# Reading a nanobody interface on NosL, one mutation at a time

Q: What is the target, and where does the binder sit?

A: The target is NosL from Bacteroidota, an accessory protein of nitrous oxide reductase, possibly shown here as a single domain. The site combines strands rich in small and greasy residues with loops that carry a few lysines. The binder is a nanobody, a single antibody domain that makes contact through three loops, CDR1, CDR2 and CDR3. Every structure and every outcome below comes from computation; nothing has been measured in a laboratory.

Target, NosL: MDTQHAAEAVTDKGKAYVFDAIECMIQFKAGHADKDFALLLINDYAEAGTLKDATQATYLISSQVPSPMGAFLSGFSNPQDAEKMRAAKGGDLYSWAEIEKKISTTK

Starting nanobody: EVQLVESGGGLVQPGGSLRLSCAASGFTFSDYVMSWVRQAPGKGLEWVSYILPLGGSTNYADSVKGRFTISRDNSKNTLYLQMNSLRAEDTASYYCARGFGAKFKADVWGQGTLVTVSS

Modelled complex:
């Protein structure tokens, strides 16, 4: 599993689903409207190994920052880290609300 | 059959320690948030703590923060609660639960283990 792009969704009943990429978690959530999710978590690209609240993170899509599922999507719990990466690698930044809609409606 | 079986309760003096265990069976333990919830005599349920299945992230009620430590051993399908610096107010039946606990619901509960903190 790629720790920099890993994500986890936990239902309100406590069942955890683990994903190799953030976009896979978003697509899973969109395809399971019958489930209520208590937690949506991502690894911070800049500090892998600790899961952070996906809904409070800033997201970068950059062709220079590969991801396992090919969306080039990375998450950052600290918005300054996201901006530093965008400045260095190019791309666009998104909030959780923006990235959730973008990924859900594209696929 | 999904089962949760608590053990380790008993009588302890204020300031003492106990370690509770919860043996889980009948489901994939490592896929679930696990929690401890307690019920003092004549009172409602009070959420104590939960632990996420991956990474071991934990959360505690303010009333037990710094004194209680939740942990899990996924290889043994076992949830633990280390209780230190026990107080009379900690007297309760302690329930192991699959899920976040009473505040966020749980779908499987153990039968509980009684902890009595008294001189």

Residue numbers simply count along each chain. In the starting model, CDR1 of the binder places Asp31 and Tyr32 against target Lys15, with a salt bridge from Asp31, while Val33 packs on target Gly14. Both Asp31 and Val33 also form backbone-to-backbone hydrogen bonds, with Ala16 and Gly14. In CDR2, Leu52 covers target Leu39, Pro53 meets Ala16 and Leu54 meets Val18. In CDR3, Phe100 reaches Val10, Asp12, Gly14, Ala38 and Leu39. This design is the first running best.

## 1. L52Y + G55R

Q: Binder Leu52, in CDR2, rests on target Leu39, and Gly55 nearby has no steady contact. What happens when they become tyrosine and arginine?

A: The variant underperforms the running best in silico, so the starting design stays. The model settles on no trustworthy placement for either new side chain. Both mutations add bulk and polarity, which may suit this greasy patch poorly, but the pair cannot show which one matters.

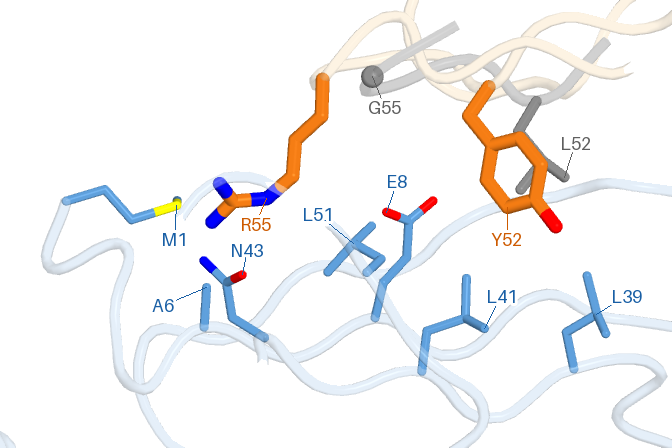
Close-up of L52Y + G55R, with the old side chains gray, the new ones orange and target residues including Glu8, Leu39 and Leu51 blue. The close-ups each come from a single predicted structure, whose polar contacts are dashed; only those that persist from model to model count as bonds in the text.

## 2. L52A

Q: Here Leu52 changes alone, to alanine. How does the variant fare when the side chain over target Leu39 is trimmed to a single methyl group?

A: It is predicted to be strongly deleterious, and the starting design remains the running best. No reliable bound arrangement emerges from which to read contacts. A likely reason is that, with the rest of the starting loop unchanged, alanine is too small to cover Leu39 as leucine does.

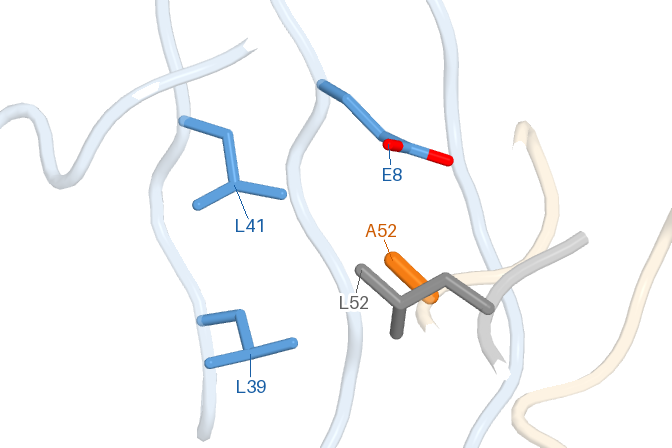
Close-up of L52A, with target residues Glu8, Leu39 and Leu41.

## 3. L52F

Q: What if Leu52 becomes phenylalanine, which keeps the greasy character opposite target Leu39 but adds a ring?

A: This variant underperforms by a wide margin in silico, and the running best is unchanged. Again the predicted binding mode is too uncertain to interpret. Since phenylalanine is as hydrophobic as the position could ask for, size is the likelier problem: the starting loop may have no room for the ring.

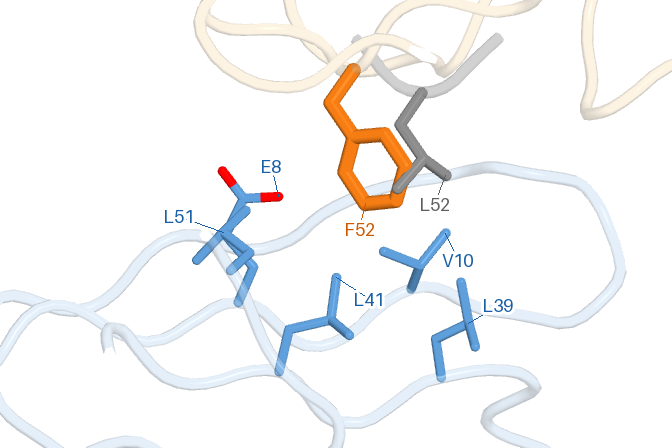
Close-up of L52F, with target residues including Glu8, Val10, Leu39 and Leu41.

## 4. V33L + L52A + G55Q

Q: Three mutations arrive together. Val33 in CDR1 packs on target Gly14 and shares a backbone hydrogen bond with it, Leu52 covers Leu39, and Gly55 has no steady contact. What do leucine, alanine and glutamine do in their places?

A: The variant outperforms the running best in silico and replaces it, so all three mutations are carried forward. Leu33 keeps the backbone hydrogen bond and now packs on Val10 as well as Gly14. Ala52 has only a marginal contact with Glu8, but binder Tyr50 now packs on Leu39. The side chain of Gln55 hydrogen-bonds to the backbone of Gly49 and packs on Leu51, while Leu54 gains a backbone hydrogen bond to Glu8. Tyr50 may take over the cover that Leu52 gave Leu39, which would explain why alanine is tolerated here; the gain itself belongs to the trio.

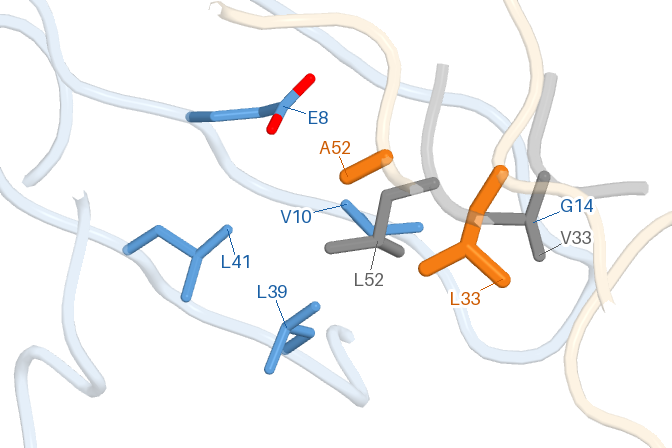
Close-up of V33L + L52A, with target residues Glu8, Val10, Gly14, Leu39 and Leu41.

## 5. L54G

Q: In the new running best, Leu54 of CDR2 nestles among target Ala6, Ala7, Glu8, Val18 and Leu51, and its backbone hydrogen-bonds to Glu8. What follows when it becomes glycine?

A: The mutation is predicted to be strongly deleterious, and the running best holds. The model no longer gives a dependable pose. Glycine has no side chain to fill this largely hydrophobic pocket, and that loss is the probable cause.

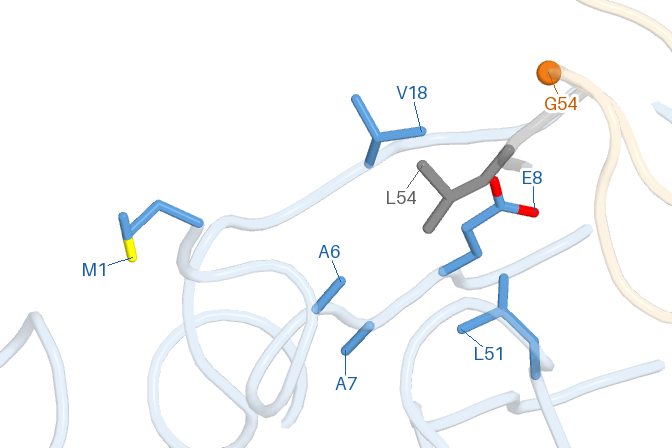
Close-up of L54G, with target residues including Ala6, Ala7, Glu8, Val18 and Leu51.

## 6. Y32H + S57M + F100Y

Q: Tyr32 packs on target Gly14 and Lys15, Ser57 on Leu51, and Phe100 on Val10, Ala38 and Leu39. How does the binder do with histidine, methionine and tyrosine at these positions?

A: It underperforms in silico, and none of the three is kept. Yet the contacts look healthy. His32 touches the same two residues, Met57 adds Leu41, and Tyr100 gives up Val10 but packs on Asp12 and shares a backbone hydrogen bond with it. Elsewhere, binder Lys105 meets Asp12 and binder Asp107 meets Lys13. The contacts do not explain the poorer result, and no single mutation can be blamed.

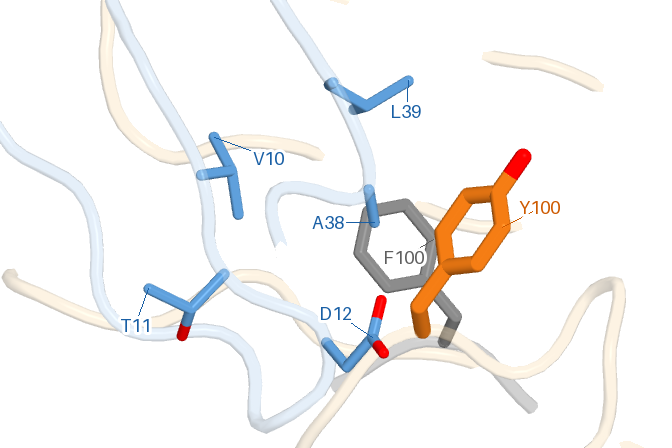
Close-up of F100Y from this variant, with target residues Val10, Thr11, Asp12, Ala38 and Leu39.

## 7. Y32L + A52I + S57R

Q: Tyr32 still lies on target Gly14 and Lys15, Ala52 only grazes Glu8, and Ser57 packs on Leu51. What do leucine, isoleucine and arginine bring?

A: The combination is predicted to be strongly deleterious, leaving the running best as it was. There is no dependable pose, so new contacts cannot be described. One possible cost is the charged, bulky arginine facing greasy Leu51, though the other two mutations may contribute as much.

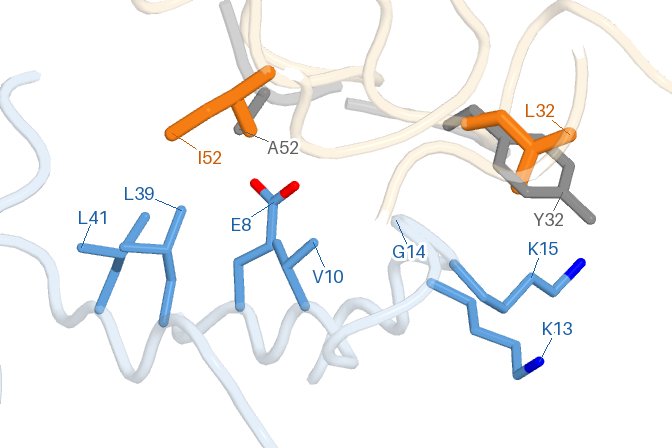
Close-up of Y32L + A52I, with target residues including Glu8, Gly14, Lys15 and Leu39.

## 8. D31M

Q: Asp31 in CDR1 packs on target Lys15 and forms a backbone-to-backbone hydrogen bond with Ala16. Does replacing its negative charge with methionine matter?

A: The mutation is predicted to be neutral: the variant ranks about level with the running best, which keeps Asp31. Met31 makes the same contacts, packing on Lys15 and retaining the backbone hydrogen bond. Methionine's long, greasy side chain can lie along the carbon chain of a lysine, which may offset the lost charge attraction.

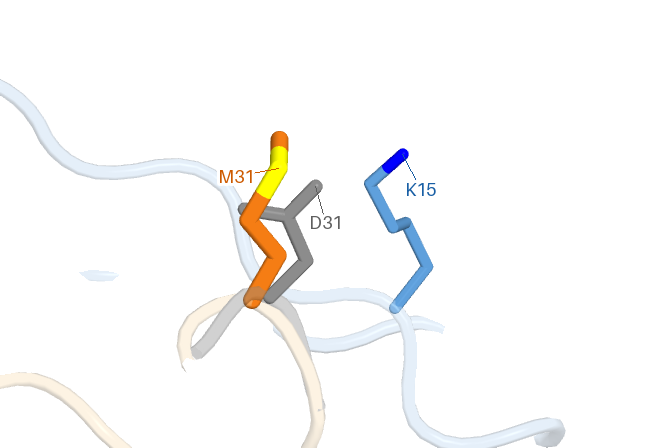
Close-up of D31M, with target residue Lys15.

## 9. Y32N + L33D + Y50F

Q: Tyr32 packs on target Gly14 and Lys15, Leu33 on Val10 and Gly14, and Tyr50 on Leu39. What happens with asparagine, aspartate and phenylalanine?

A: The variant underperforms badly in silico and is dropped. The model offers no believable placement for the new residues. An aspartate where leucine meets Val10 would bury a charge against a greasy surface, a plausible major cost, but the trio does not isolate it.

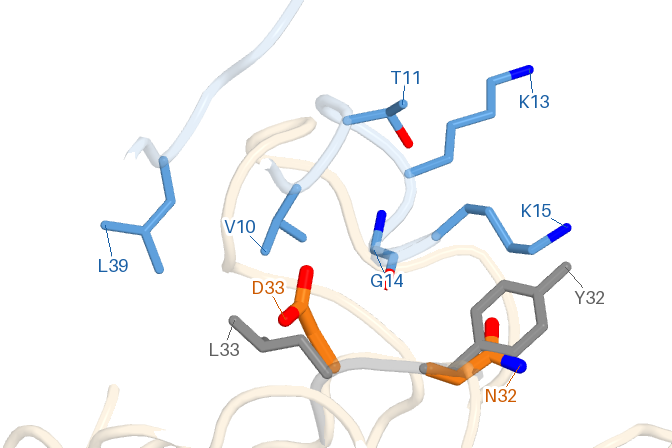
Close-up of L33D + Y32N, laid onto the earlier design's pose, with target residues including Val10, Gly14, Lys15 and Leu39.

## 10. Y50F + A52E + F104K

Q: Tyr50 packs on target Leu39, Ala52 only brushes Glu8, and Phe104 in CDR3 has no steady contact. How do phenylalanine, glutamate and lysine perform there?

A: The variant is predicted to be deleterious, and the running best stands. Phe50 loses its steady contact with Leu39, Lys104 touches nothing lasting, and Leu54 loses its backbone hydrogen bond to Glu8. Glu52 packs directly on Glu8, and repulsion between these two negative charges is a likely part of the problem, though not a proven share of it.

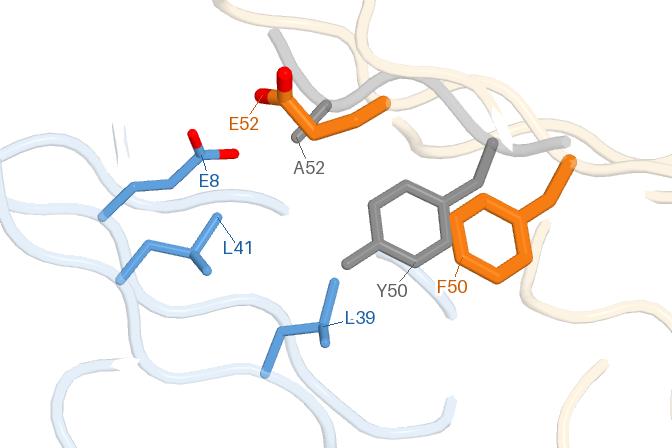
Close-up of A52E + Y50F, with target residues Glu8, Leu39 and Leu41.

## 11. L33Q

Q: Leu33 packs on target Val10 and Gly14 and holds a backbone hydrogen bond with Gly14. What does glutamine do in its place, with nothing else altered?

A: It is predicted to be strongly deleterious, so Leu33 stays. No clear binding mode survives in the model. Glutamine is similar in length to leucine but polar, so the probable penalty is placing a polar group against greasy Val10.

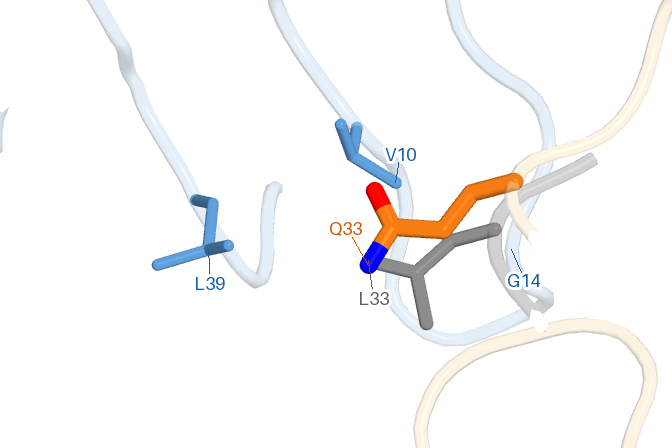
Close-up of L33Q, with target residues Val10, Gly14 and Leu39.

## 12. D31F + P53K + G99L

Q: Asp31 packs on target Lys15, Pro53 on Ala16, and Gly99 in CDR3 makes only a fleeting contact with Lys13 and Gly14. What is the effect of phenylalanine, lysine and leucine?

A: The trio falls far behind the running best in silico and is set aside. Its predicted pose is too unsure to yield contacts. Lysine at position 53 would set a charge against small, nonpolar Ala16, which may hurt, but the three effects cannot be separated.

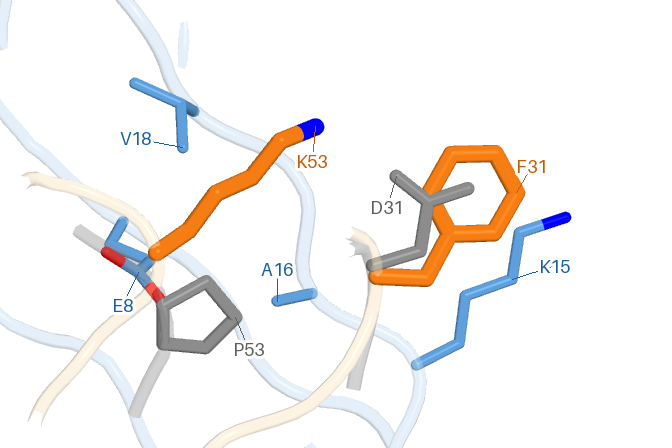
Close-up of D31F + P53K, with target residues Glu8, Lys15, Ala16 and Val18.

## 13. F100Y + A106H

Q: Phe100 packs on target Val10, Ala38 and Leu39, while Ala106, also in CDR3, has no steady contact. How does the pair of tyrosine and histidine compare?

A: The variant outperforms the running best in silico and takes its place, with both mutations carried forward. Curiously, it shows fewer contacts: Tyr100 packs on Leu39 alone, His106 touches nothing steadily, and Leu33 no longer packs on Gly14. The contacts do not account for the gain, and the credit cannot be divided between the two mutations.

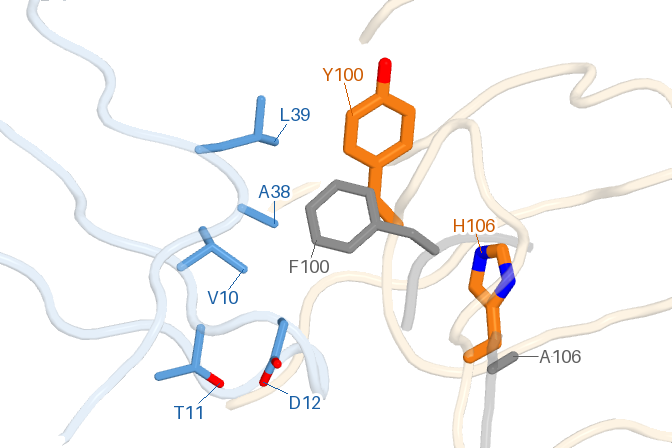
Close-up of F100Y + A106H, with target residues Val10, Thr11, Asp12, Ala38 and Leu39.

## 14. Y32Q + L54H + Y100M

Q: Tyr32 packs on target Gly14 and Lys15, Leu54 fills the pocket around Ala6, Ala7, Glu8, Val18 and Leu51, and Tyr100 rests on Leu39. What do glutamine, histidine and methionine do?

A: Together they are predicted to be strongly deleterious, and the running best is untouched. The model finds no convincing pose. Histidine is more polar than leucine and probably suits the pocket less well, although the other mutations may also do harm.

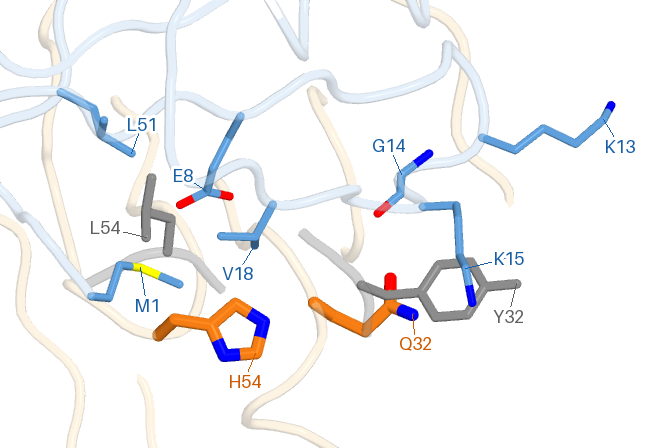
Close-up of L54H + Y32Q, with target residues including Glu8, Gly14, Lys15, Val18 and Leu51.

## 15. Y50L

Q: Tyr50 in CDR2 packs on target Leu39. What if it alone becomes leucine, still hydrophobic but without the ring?

A: The variant underperforms heavily in silico, and Tyr50 remains. No firm pose is left to examine. Because leucine is itself greasy, the likely loss is the broad aromatic surface that tyrosine lays on Leu39.

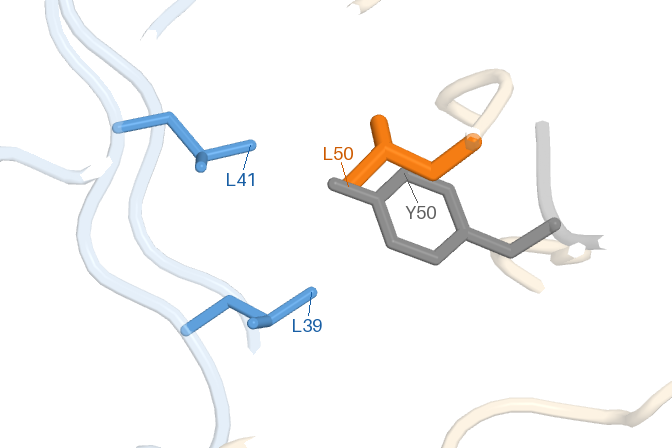
Close-up of Y50L, with target residues Leu39 and Leu41.

## 16. P53V

Q: Pro53 in CDR2 packs on target Ala16. How does valine compare at this position?

A: It is predicted to be beneficial, and the variant becomes the running best. Val53 still packs on Ala16 and adds a backbone hydrogen bond to Glu8, while the side chain of Ser57 now hydrogen-bonds to the backbone of Leu51. Proline's ring restricts backbone hydrogen bonding; valine lifts that restriction and stays hydrophobic, which probably helps.

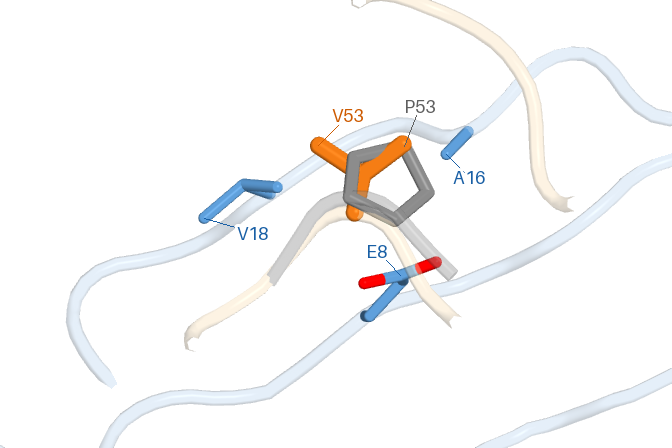
Close-up of P53V, with target residues Glu8, Ala16 and Val18.

## The overall best design

Q: Which design finishes on top?

A: The P53V variant does, carrying V33L + L52A + G55Q + F100Y + A106H + P53V. It is predicted to be far better than the starting design, with a confidently modelled interface.

Final nanobody: EVQLVESGGGLVQPGGSLRLSCAASGFTFSDYLMSWVRQAPGKGLEWVSYIAVLQGSTNYADSVKGRFTISRDNSKNTLYLQMNSLRAEDTASYYCARGYGAKFKHDVWGQGTLVTVSS

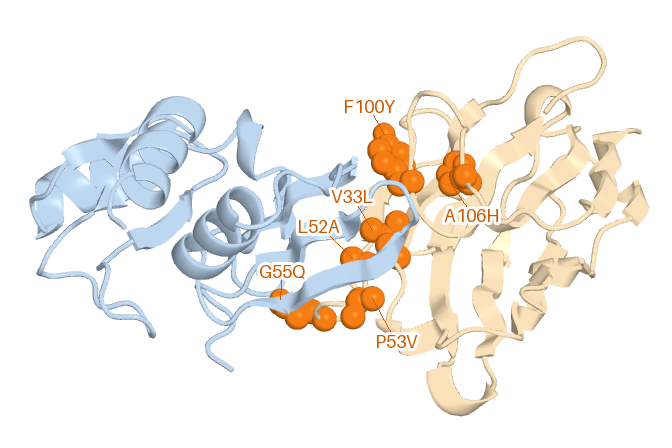
The whole final complex, with the target pale blue, the binder pale orange and the side chains that differ from the start shown as orange spheres.

## What this target wants from a binder

Q: Which binder positions carry the interface, and what does each need?

A: The predictions favor a greasy core. Position 54 wants leucine for the pocket around target Ala6, Ala7, Val18 and Leu51; glycine alone fails badly. Position 33 favors valine or leucine near Val10 and Gly14, and glutamine alone is costly. Position 50 favors tyrosine on Leu39, since leucine alone fails. Position 53 favors valine over proline beside Ala16.

Q: Where is the evidence softer?

A: Position 52 depends on its surroundings: alanine fails alone in the starting design yet belongs to a successful trio. At position 100, phenylalanine and tyrosine both appear in leading designs, so an aromatic ring seems suitable, but the better choice is unsettled. Position 31 accepts aspartate or methionine about equally. Tyr32 and Ser57 persist, though their replacements were tried only in groups, and the gains that came with Gln55 and His106 were shared with other mutations.

Q: What is best avoided?

A: The predictions argue against polar side chains at position 33 and against losing the leucine at 54. More tentatively, because the evidence comes from groups, they caution against a negative charge near target Glu8 and a lysine facing Ala16.